Target, L-dopachrome isomerase from Thoracicalcarea: MPVLEIDTNVPQEKITPEVVQNLTKLLSEMLGLGLEWFPVVFRPNPLMMWGGTSEPCAVCRLTSVNNIDEEANRKHTEKLFNFMKEHLGIPGNRMYILYTSPSADDVGHKGVLISDLRKAK

Starting antibody Fv: VH: QVQLQQPGADLVRPGVSVKLSCKASGYTFTRYYMNWVKQRPGQGLEWIGMIYASVIFIRLSQKFKDKATLTVDKSSSTAYMQLSSPTSEDSAVYYCARSDHDDFALDYWGQGTLVTVSA VL: DIVLTQSPASLTVSLGQRATISCRASKSVFGLIGDLLEWYQQKPGQPPKLLIYRASFLESGIPARFSGSGSRTDFTLTINPVEADDVATYYCQQGLNLILTFGGGTKLEIK

Here is the predicted structure of the unmutated complex.
């Protein structure tokens, strides 16, 4: 189970389907899971500020059962910060990425827990 | 009845690119990955790469990244692999094989295309 | 890339005996839904056939005398009892991180 959620003041028209699809492909490569596992959610919000200014900014949340730890997160951070700067113009000093790793018992998918999928054929 | 149909053989001159085909039937082509696997005579299996047919998303073995090009034609449910600049080292059987998105088990295989690169 | 090392490279057993084939991975193959380790049977002139997926689950239509065990880096395919139809080469494969690799293969022969 991976999910990427992005709150940003970047205008919605700059967040094209192509940008979202390319971000999904990047996440698939980063976390080593097929594309079908990845919801990517953007929440454009023109009221968002950072340091009291309206320059481009974001708060990102990457949640995944697997591949969230200190070593992995360093690699994720490099790739995601590069993507956000290149494609959306968000500089690194105006963005956070928050990483969370729930247990397989804390996530439902396909009507069961992820831990159930590990035991079933 | 899932089927992956491949031509049985292809005779290729050195340096002349060849495009191998794999026609899928009996399942929703765009919901699975198509994989390509090389096997030289008397040798083991080598994974070349895979392509997701719904959205063009390609993973290649490092060994083959400059040798193989993977494409699909969604309208005909056909996957393709192009071998660039063939040499005698490329003489092998080439299989296509379907994987699911959960565990990447190769559950259905084509019969393979024997590629012979002649002098 | 995760390297899979199979042993032995070849194996000769009598009909009715147990055959045991090992596959060792250079890194854990534990993914989101378990250990992503598969076993295949290949007879001469045929494509490989899936026997076992996710280390221990028997593929539909495969006889129960085939079984898989192990976890993380150390895996075993067991054939018990061995029948004449089992003369083949057996391969393990892993699919972690969207890069698939195969073991070198194990030839099974009947004496």
């Amino acid at each position: 189970m991976p999910v990427l959620e992005i709150d940003t003041n970047v205008p919605q028209e700059k967040i094209t389907p192509e940008v979202v699809q390319n971000l999904t492909k990047l996440l698939s490569e980063m976390l080593g899971l097929g594309l079908e596992w990845f919801p990517v959610v953007f929440r454009p919000n023109p009221l968002m500020m950072w340091g009291g200014t309206s320059e481009p900014c974001a708060v990102c949340r990457l949640t995944s059962v697997n591949n969230i730890d200190e070593e992995a997160n360093r690699k994720h951070t490099e790739k995601l910060f590069n993507f956000m700067k290149e494609h959306l113009g968000i500089p690194g000093n105006r963005m956070y990425i928050l990483y969370t790793s729930p247990s397989a018992d804390d996530v439902g998918h396909k009507g069961v827990l992820i831990s159930d999928l590990r035991k079933a054929k | 009845q899932v089927q992956l149909q491949q031509p049985g053989a292809d005779l290729v001159r050195p340096g002349v690119s060849v495009k191998l085909s794999c026609k899928a039937s009996g399942y929703t082509f765009t919901r699975y990955y198509m994989n390509w696997v090389k096997q030289r005579p008397g040798q083991g299996l080598e994974w070349i790469g895979m392509i997701y047919a719904s959205v063009i998303f390609i993973r290649l073995s490092q060994k083959f990244k400059d040798k193989a090009t993977l494409t699909v034609d969604k309208s005909s449910s056909t996957a393709y692999m192009q071998l660039s600049s063939p040499t005698s080292e490329d003489s092998a059987v080439y299989y296509c094989a379907r994987s699911d998105h959960d565990d990447f088990a190769l559950d259905y295989w084509g019969q393979g295309t024997l590629v012979t690169v002649s002098a | 890339d995760i390297v899979l090392t199979q042993s032995p490279a070849s194996l000769t057993v009598s009909l009715g005996q147990r055959a045991t084939i090992s596959c060792r991975a250079s890194k854990s193959v534990f993914g989101l839904i378990g250990d992503l380790l598969e076993w295949y049977q290949q007879k001469p002139g045929q494509p490989p056939k899936l026997l076992i997926y996710r280390a221990s689950f028997l593929e539909s239509g495969i006889p129960a005398r085939f079984s898989g065990s192990g976890s993380r880096t150390d895996f075993t395919l067991t054939i018990n009892p061995v029948e004449a139809d089992d003369v083949a080469t057996y391969y393990c494969q892993q699919g972690l991180n969207l890069i698939l690799t195969f073991g070198g293969g194990t030839k099974l022969e009947i004496k």

The site comprised helix and loop residues between Q21 and W37, the loop at V65 and N66, and the C-terminal stretch from K110 to K121. Target residues carry no prefix, whereas H: and L: mark the heavy and light chains, each numbered sequentially. All structures and binding effects were computed rather than measured, and may be mistaken.

Engineered into the starting design, H:H101S/L:F57N was predicted to tighten binding. In CDR-H3, serine kept the main-chain hydrogen bond to W37 and replaced histidine's packing against E36 with a hydrogen bond, while also touching G34. In CDR-L2, phenylalanine had lain against K119, A120 and K121, whereas asparagine bonded to the K121 backbone. L:Y53 and L:R54 lost contacts with the target's tail. Small polar side chains may have suited these spots, but neither edit was tested alone. Both were carried forward.

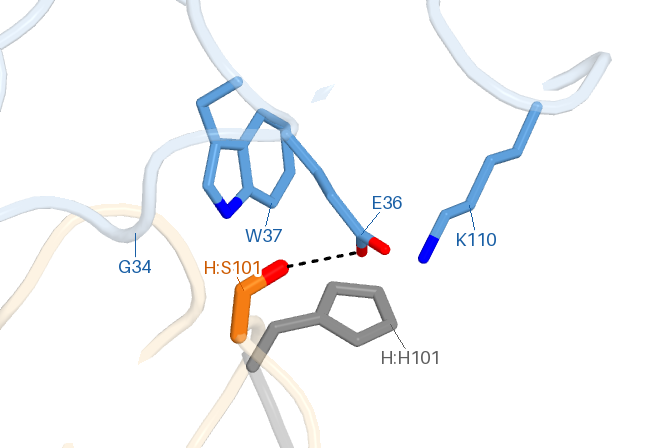
H:H101S is shown with G34, E36, W37 and K110, with the old side chain gray, the new one orange and target residues blue. Each close-up shows one of several predicted models, with close polar atoms joined by dashes; a bond that most other predictions lack is treated as absent in the text.

The predicted effect of L:G31L on binding was favorable. The CDR-L1 glycine had only grazed N66 and R118, whereas leucine rested against L33 and N66, probably burying more nonpolar surface. Elsewhere, L:L32 reached M1, H:Y33 met G34, and H:S101 bonded to the E36 backbone. This candidate became the running best.

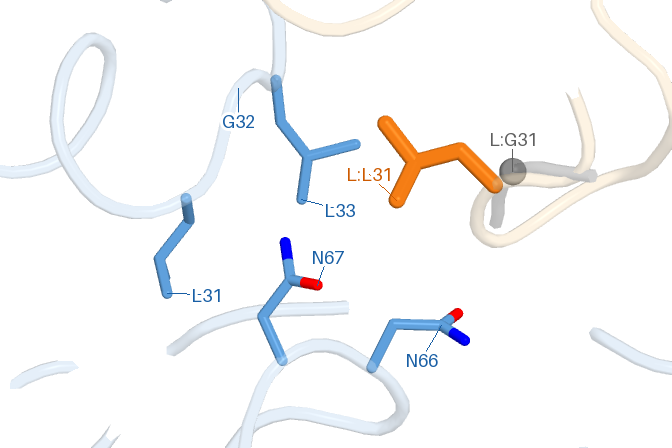
L:G31L is shown with target residues L31, G32, L33, N66 and N67.

With L:N57D present, the binder's modelled hold on the target loosened. Aspartate retained the bond to the K121 backbone, and the only loss was the heavy-chain bond from H:S101 to the E36 backbone. An acid might have seemed suited to this lysine-rich tail, and the local contacts did not explain the setback. Asparagine was kept.

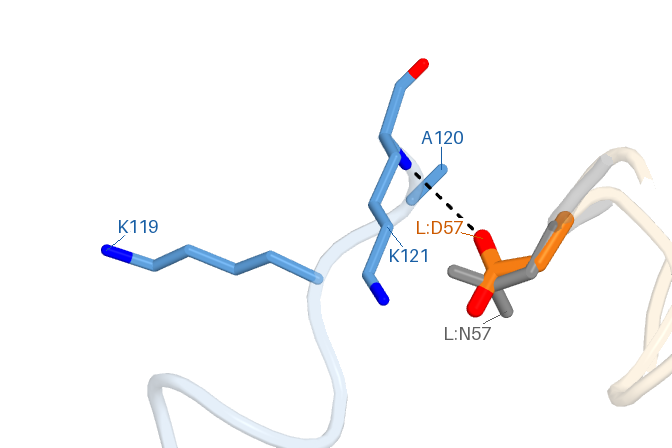
L:N57D is shown with K119, A120 and K121.

The notable point about H:R31K/L:L31G was that it weakened the computed interaction. The CDR-H1 arginine had lain against E36 and formed a salt bridge with it, but lysine scarcely reached that residue. Glycine gave up leucine's packing against L33 and N66, making only a main-chain bond to N66. Since this reversed an earlier gain, the lysine's share was unclear. Neither edit was retained.

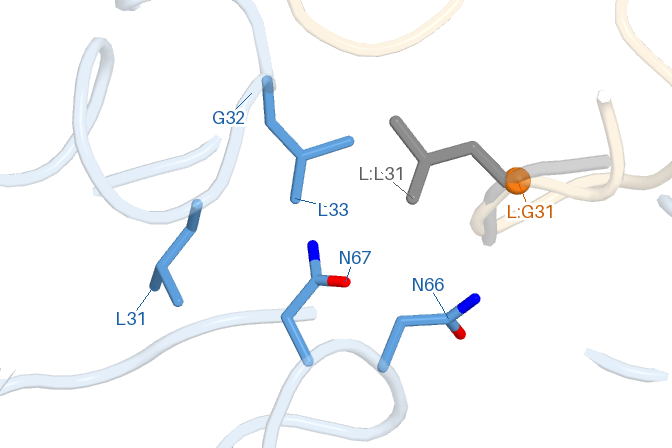
L:L31G is shown with target residues L31, G32, L33, N66 and N67.

Incorporating H:S101G/L:S56R left predicted affinity about the same. Glycine lacked serine's packing and its bond to L35, yet bonded to E36 and W37 through its main chain, suggesting that the backbone did much of the work here. E36 lost its salt bridge to H:R31 and its hydrogen bond to H:Y52, but gained a bond to H:Y33. In CDR-L2, L:S56 had brushed A120, and arginine found no lasting partner. The running best stood.

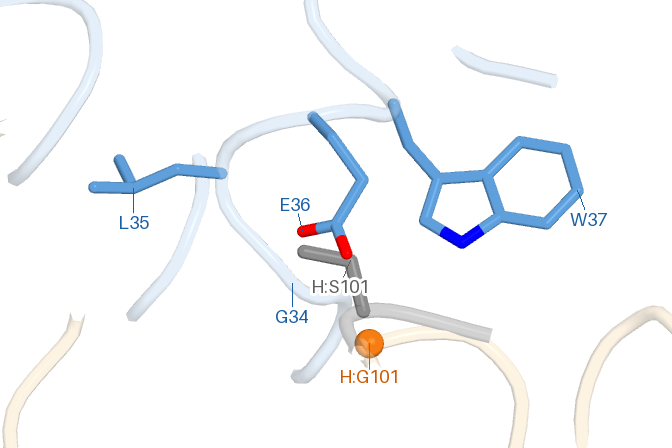
H:S101G is shown with G34, L35, E36 and W37.

Introduced into the running best, L:L31F/L:N57F was predicted to loosen binding greatly. L:F31 touched N67 as well as L33 and N66, but neighboring L:L32 lost M1. L:F57 exchanged the bond to K121 for packing against K119 and A120. The ring may have been too bulky for the CDR-L1 position, although the two effects could not be separated. Both edits were discarded.

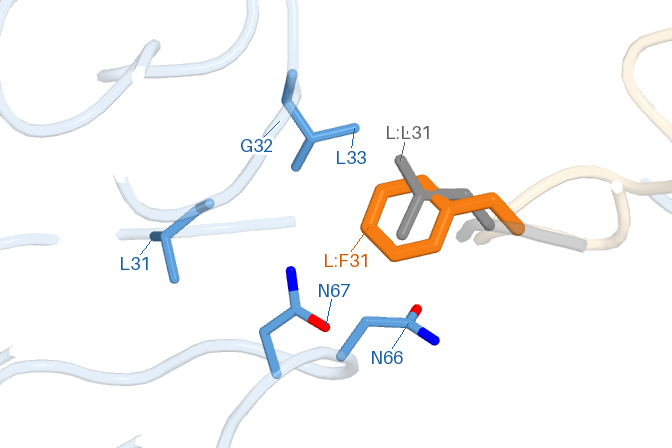
L:L31F is shown with target residues L31, G32, L33, N66 and N67.

The computed effect of L:F30H/L:L98F on binding was strongly detrimental. L:F30 in CDR-L1 had leaned on R118, and L:L98 in CDR-L3 on G32 and L33. The candidate could not be placed reliably on the target, so its new contacts were unknown. A more polar ring beside R118 or crowding near G32 remained conjectures, and the pair was dropped.

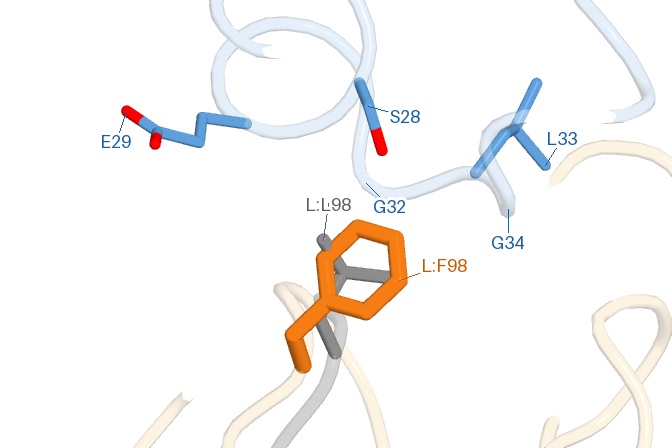
L:L98F is shown with S28, E29, G32, L33 and G34.

When H:R31K alone was present, the binder's predicted hold loosened. Lysine again made only marginal contact with E36, forfeiting arginine's packing and salt bridge. H:S101 also lost contacts with E36, and H:Y33 with G34. Positive charge alone thus appeared insufficient. Because the salt bridge had vanished without net cost in H:S101G/L:S56R, arginine's reach and broad packing surface may have mattered as well. Arginine stayed.

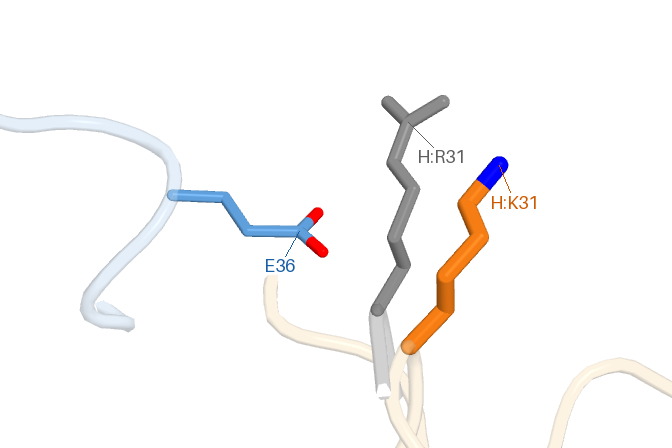
H:R31K is shown with E36.

The main finding for L:L36N was that it left the modelled interaction essentially unchanged. Neither leucine nor asparagine at this CDR-L1 position touched the target consistently. L:L31 lost its packing against N66 and L:L32 its main-chain bond to that residue, which suggested that these contacts were dispensable. The edit was not adopted.

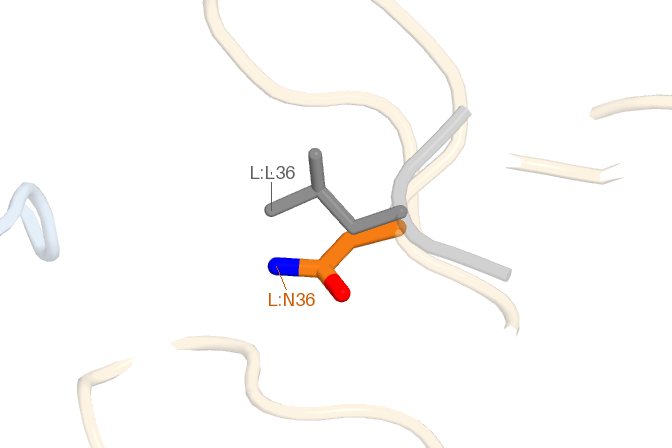
L:L36N is shown, with no target residue near enough to be drawn.

Incorporating L:L31N/L:S56T reduced predicted affinity. Asparagine bonded to the G32 backbone instead of covering L33 and N66, and L:L32 no longer met M1. Threonine made no stable contact where serine had skimmed A120. The loss of nonpolar packing seemed the likelier cause, consistent with leucine's advantage over glycine, although the edits were not isolated. The running best was unchanged.

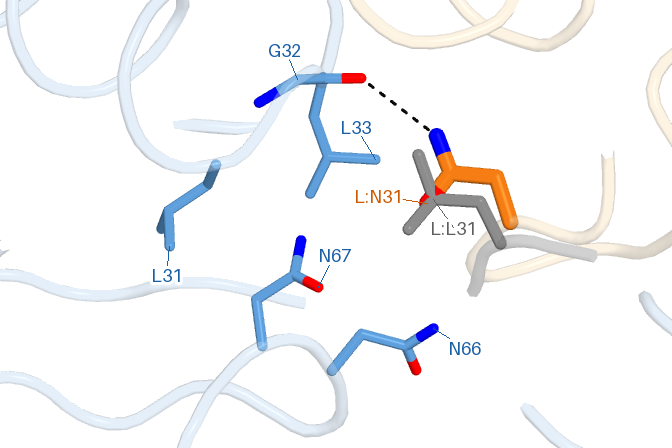
L:L31N is shown with target residues L31, G32, L33, N66 and N67.

Built into the running best, H:D102N/L:L32I loosened modelled binding sharply. Neutralizing the CDR-H3 aspartate removed its salt bridge to K110. In CDR-L1, isoleucine kept L33, W37 and both main-chain bonds, but lay against N66 in place of M1 and V65. The H:R31 salt bridge and the L:N57 bond also disappeared. Lost charge pairing, a poorer fit of the β-branched side chain, or both could have been responsible. Neither edit was kept.

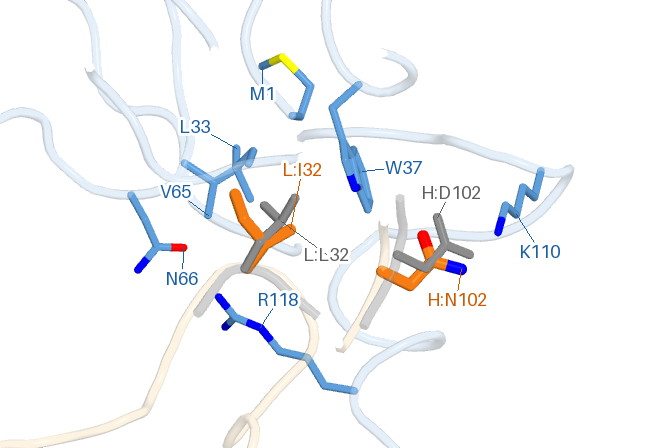
H:D102N/L:L32I is shown with M1, L33, W37, V65, N66, K110 and R118.

The effect of H:F104Y on predicted binding was severely detrimental. The CDR-H3 phenylalanine had sat against G34, whereas tyrosine hydrogen-bonded to that residue's backbone, and H:S101 lost its packing and bond with E36. Accommodating the added hydroxyl probably disturbed a close fit at a cost that the new bond did not repay. Phenylalanine remained.

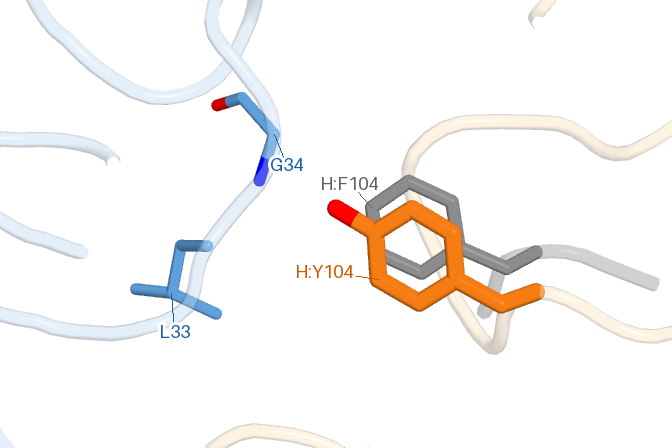
H:F104Y is shown with L33 and G34.

With L:L31N/L:L32Q in place, the binder's computed hold became far looser. Asparagine hardly engaged L33, N66 or R118. Glutamine preserved the main-chain bonds to N66 and R118 and touched L33 and N66, but lost M1, W37 and V65. In addition, L:R54 approached the like-charged K121, and H:R31 lost its salt bridge. Two amides were presumably a poor match for this largely hydrophobic patch, and the candidate was set aside.

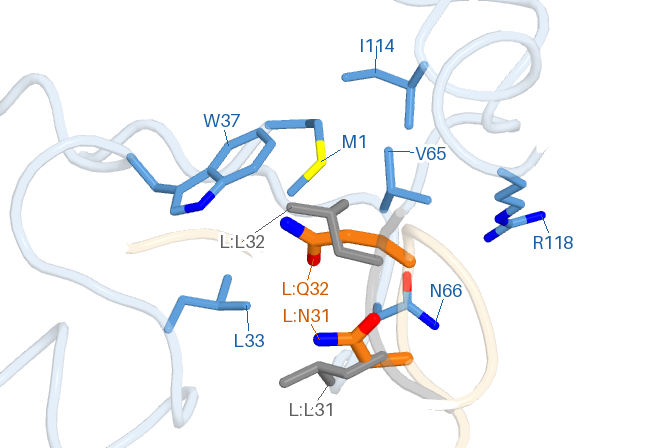
L:L31N/L:L32Q is shown with M1, L33, W37, V65, N66, I114 and R118.

Incorporating H:F57H/H:S101E lowered the expected affinity. The CDR-H2 phenylalanine had spanned K25, S28, E29 and L35, whereas histidine packed against only K25 and L35 and hydrogen-bonded to E29. Glutamate contacted G34, E36 and W37, but lacked serine's bonds to the L35 and E36 backbone and placed a negative charge beside E36. Repulsion and reduced packing were both plausible causes. Neither edit was carried forward.

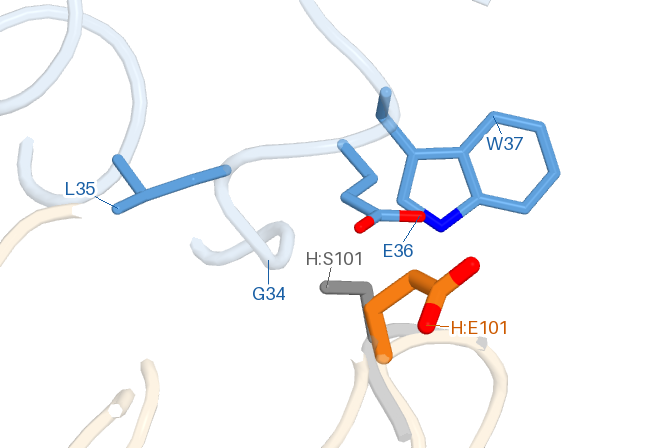
H:S101E is shown with G34, L35, E36 and W37.

The best design overall was the second candidate, carrying H:H101S/L:G31L/L:F57N. It was predicted to bind better than the start, and its interface was modelled with moderate confidence.

Final sequence: VH: QVQLQQPGADLVRPGVSVKLSCKASGYTFTRYYMNWVKQRPGQGLEWIGMIYASVIFIRLSQKFKDKATLTVDKSSSTAYMQLSSPTSEDSAVYYCARSDSDDFALDYWGQGTLVTVSA VL: DIVLTQSPASLTVSLGQRATISCRASKSVFLLIGDLLEWYQQKPGQPPKLLIYRASNLESGIPARFSGSGSRTDFTLTINPVEADDVATYYCQQGLNLILTFGGGTKLEIK

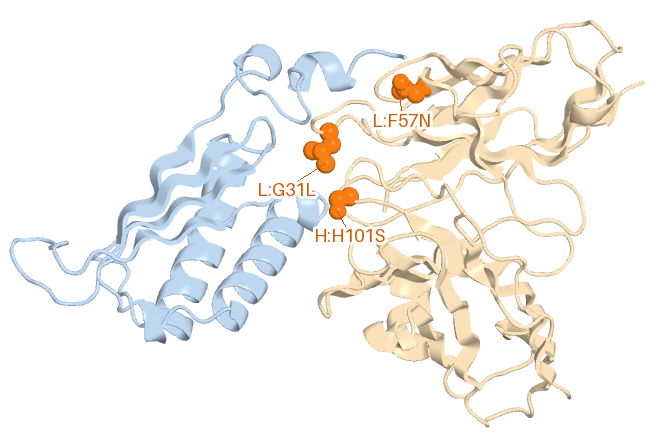
The final complex is shown with the target pale blue, the binder pale orange and the side chains that differ from the start as orange spheres.

Taken together, the predictions favored leucines at L:31 and L:32 over the patch formed by M1, L33, W37 and V65. Along G34 to W37, they favored arginine at H:31, phenylalanine at H:104 and a small uncharged residue at H:101, alongside the unvaried H:Y33 and H:Y52. At the target's tail, they preferred a neutral amide at L:57. Paired edits gave less direct support for an acid at H:102 facing K110, phenylalanines at H:57 and L:30, and leucine at L:98, and the evidence at L:32 and H:101 was likewise paired. Single edits argued against lysine at H:31, tyrosine at H:104, aspartate at L:57 and glycine at L:31. More tentatively, the predictions disfavored an acid beside E36, an amide or aromatic ring at L:31, and a polar or β-branched side chain at L:32.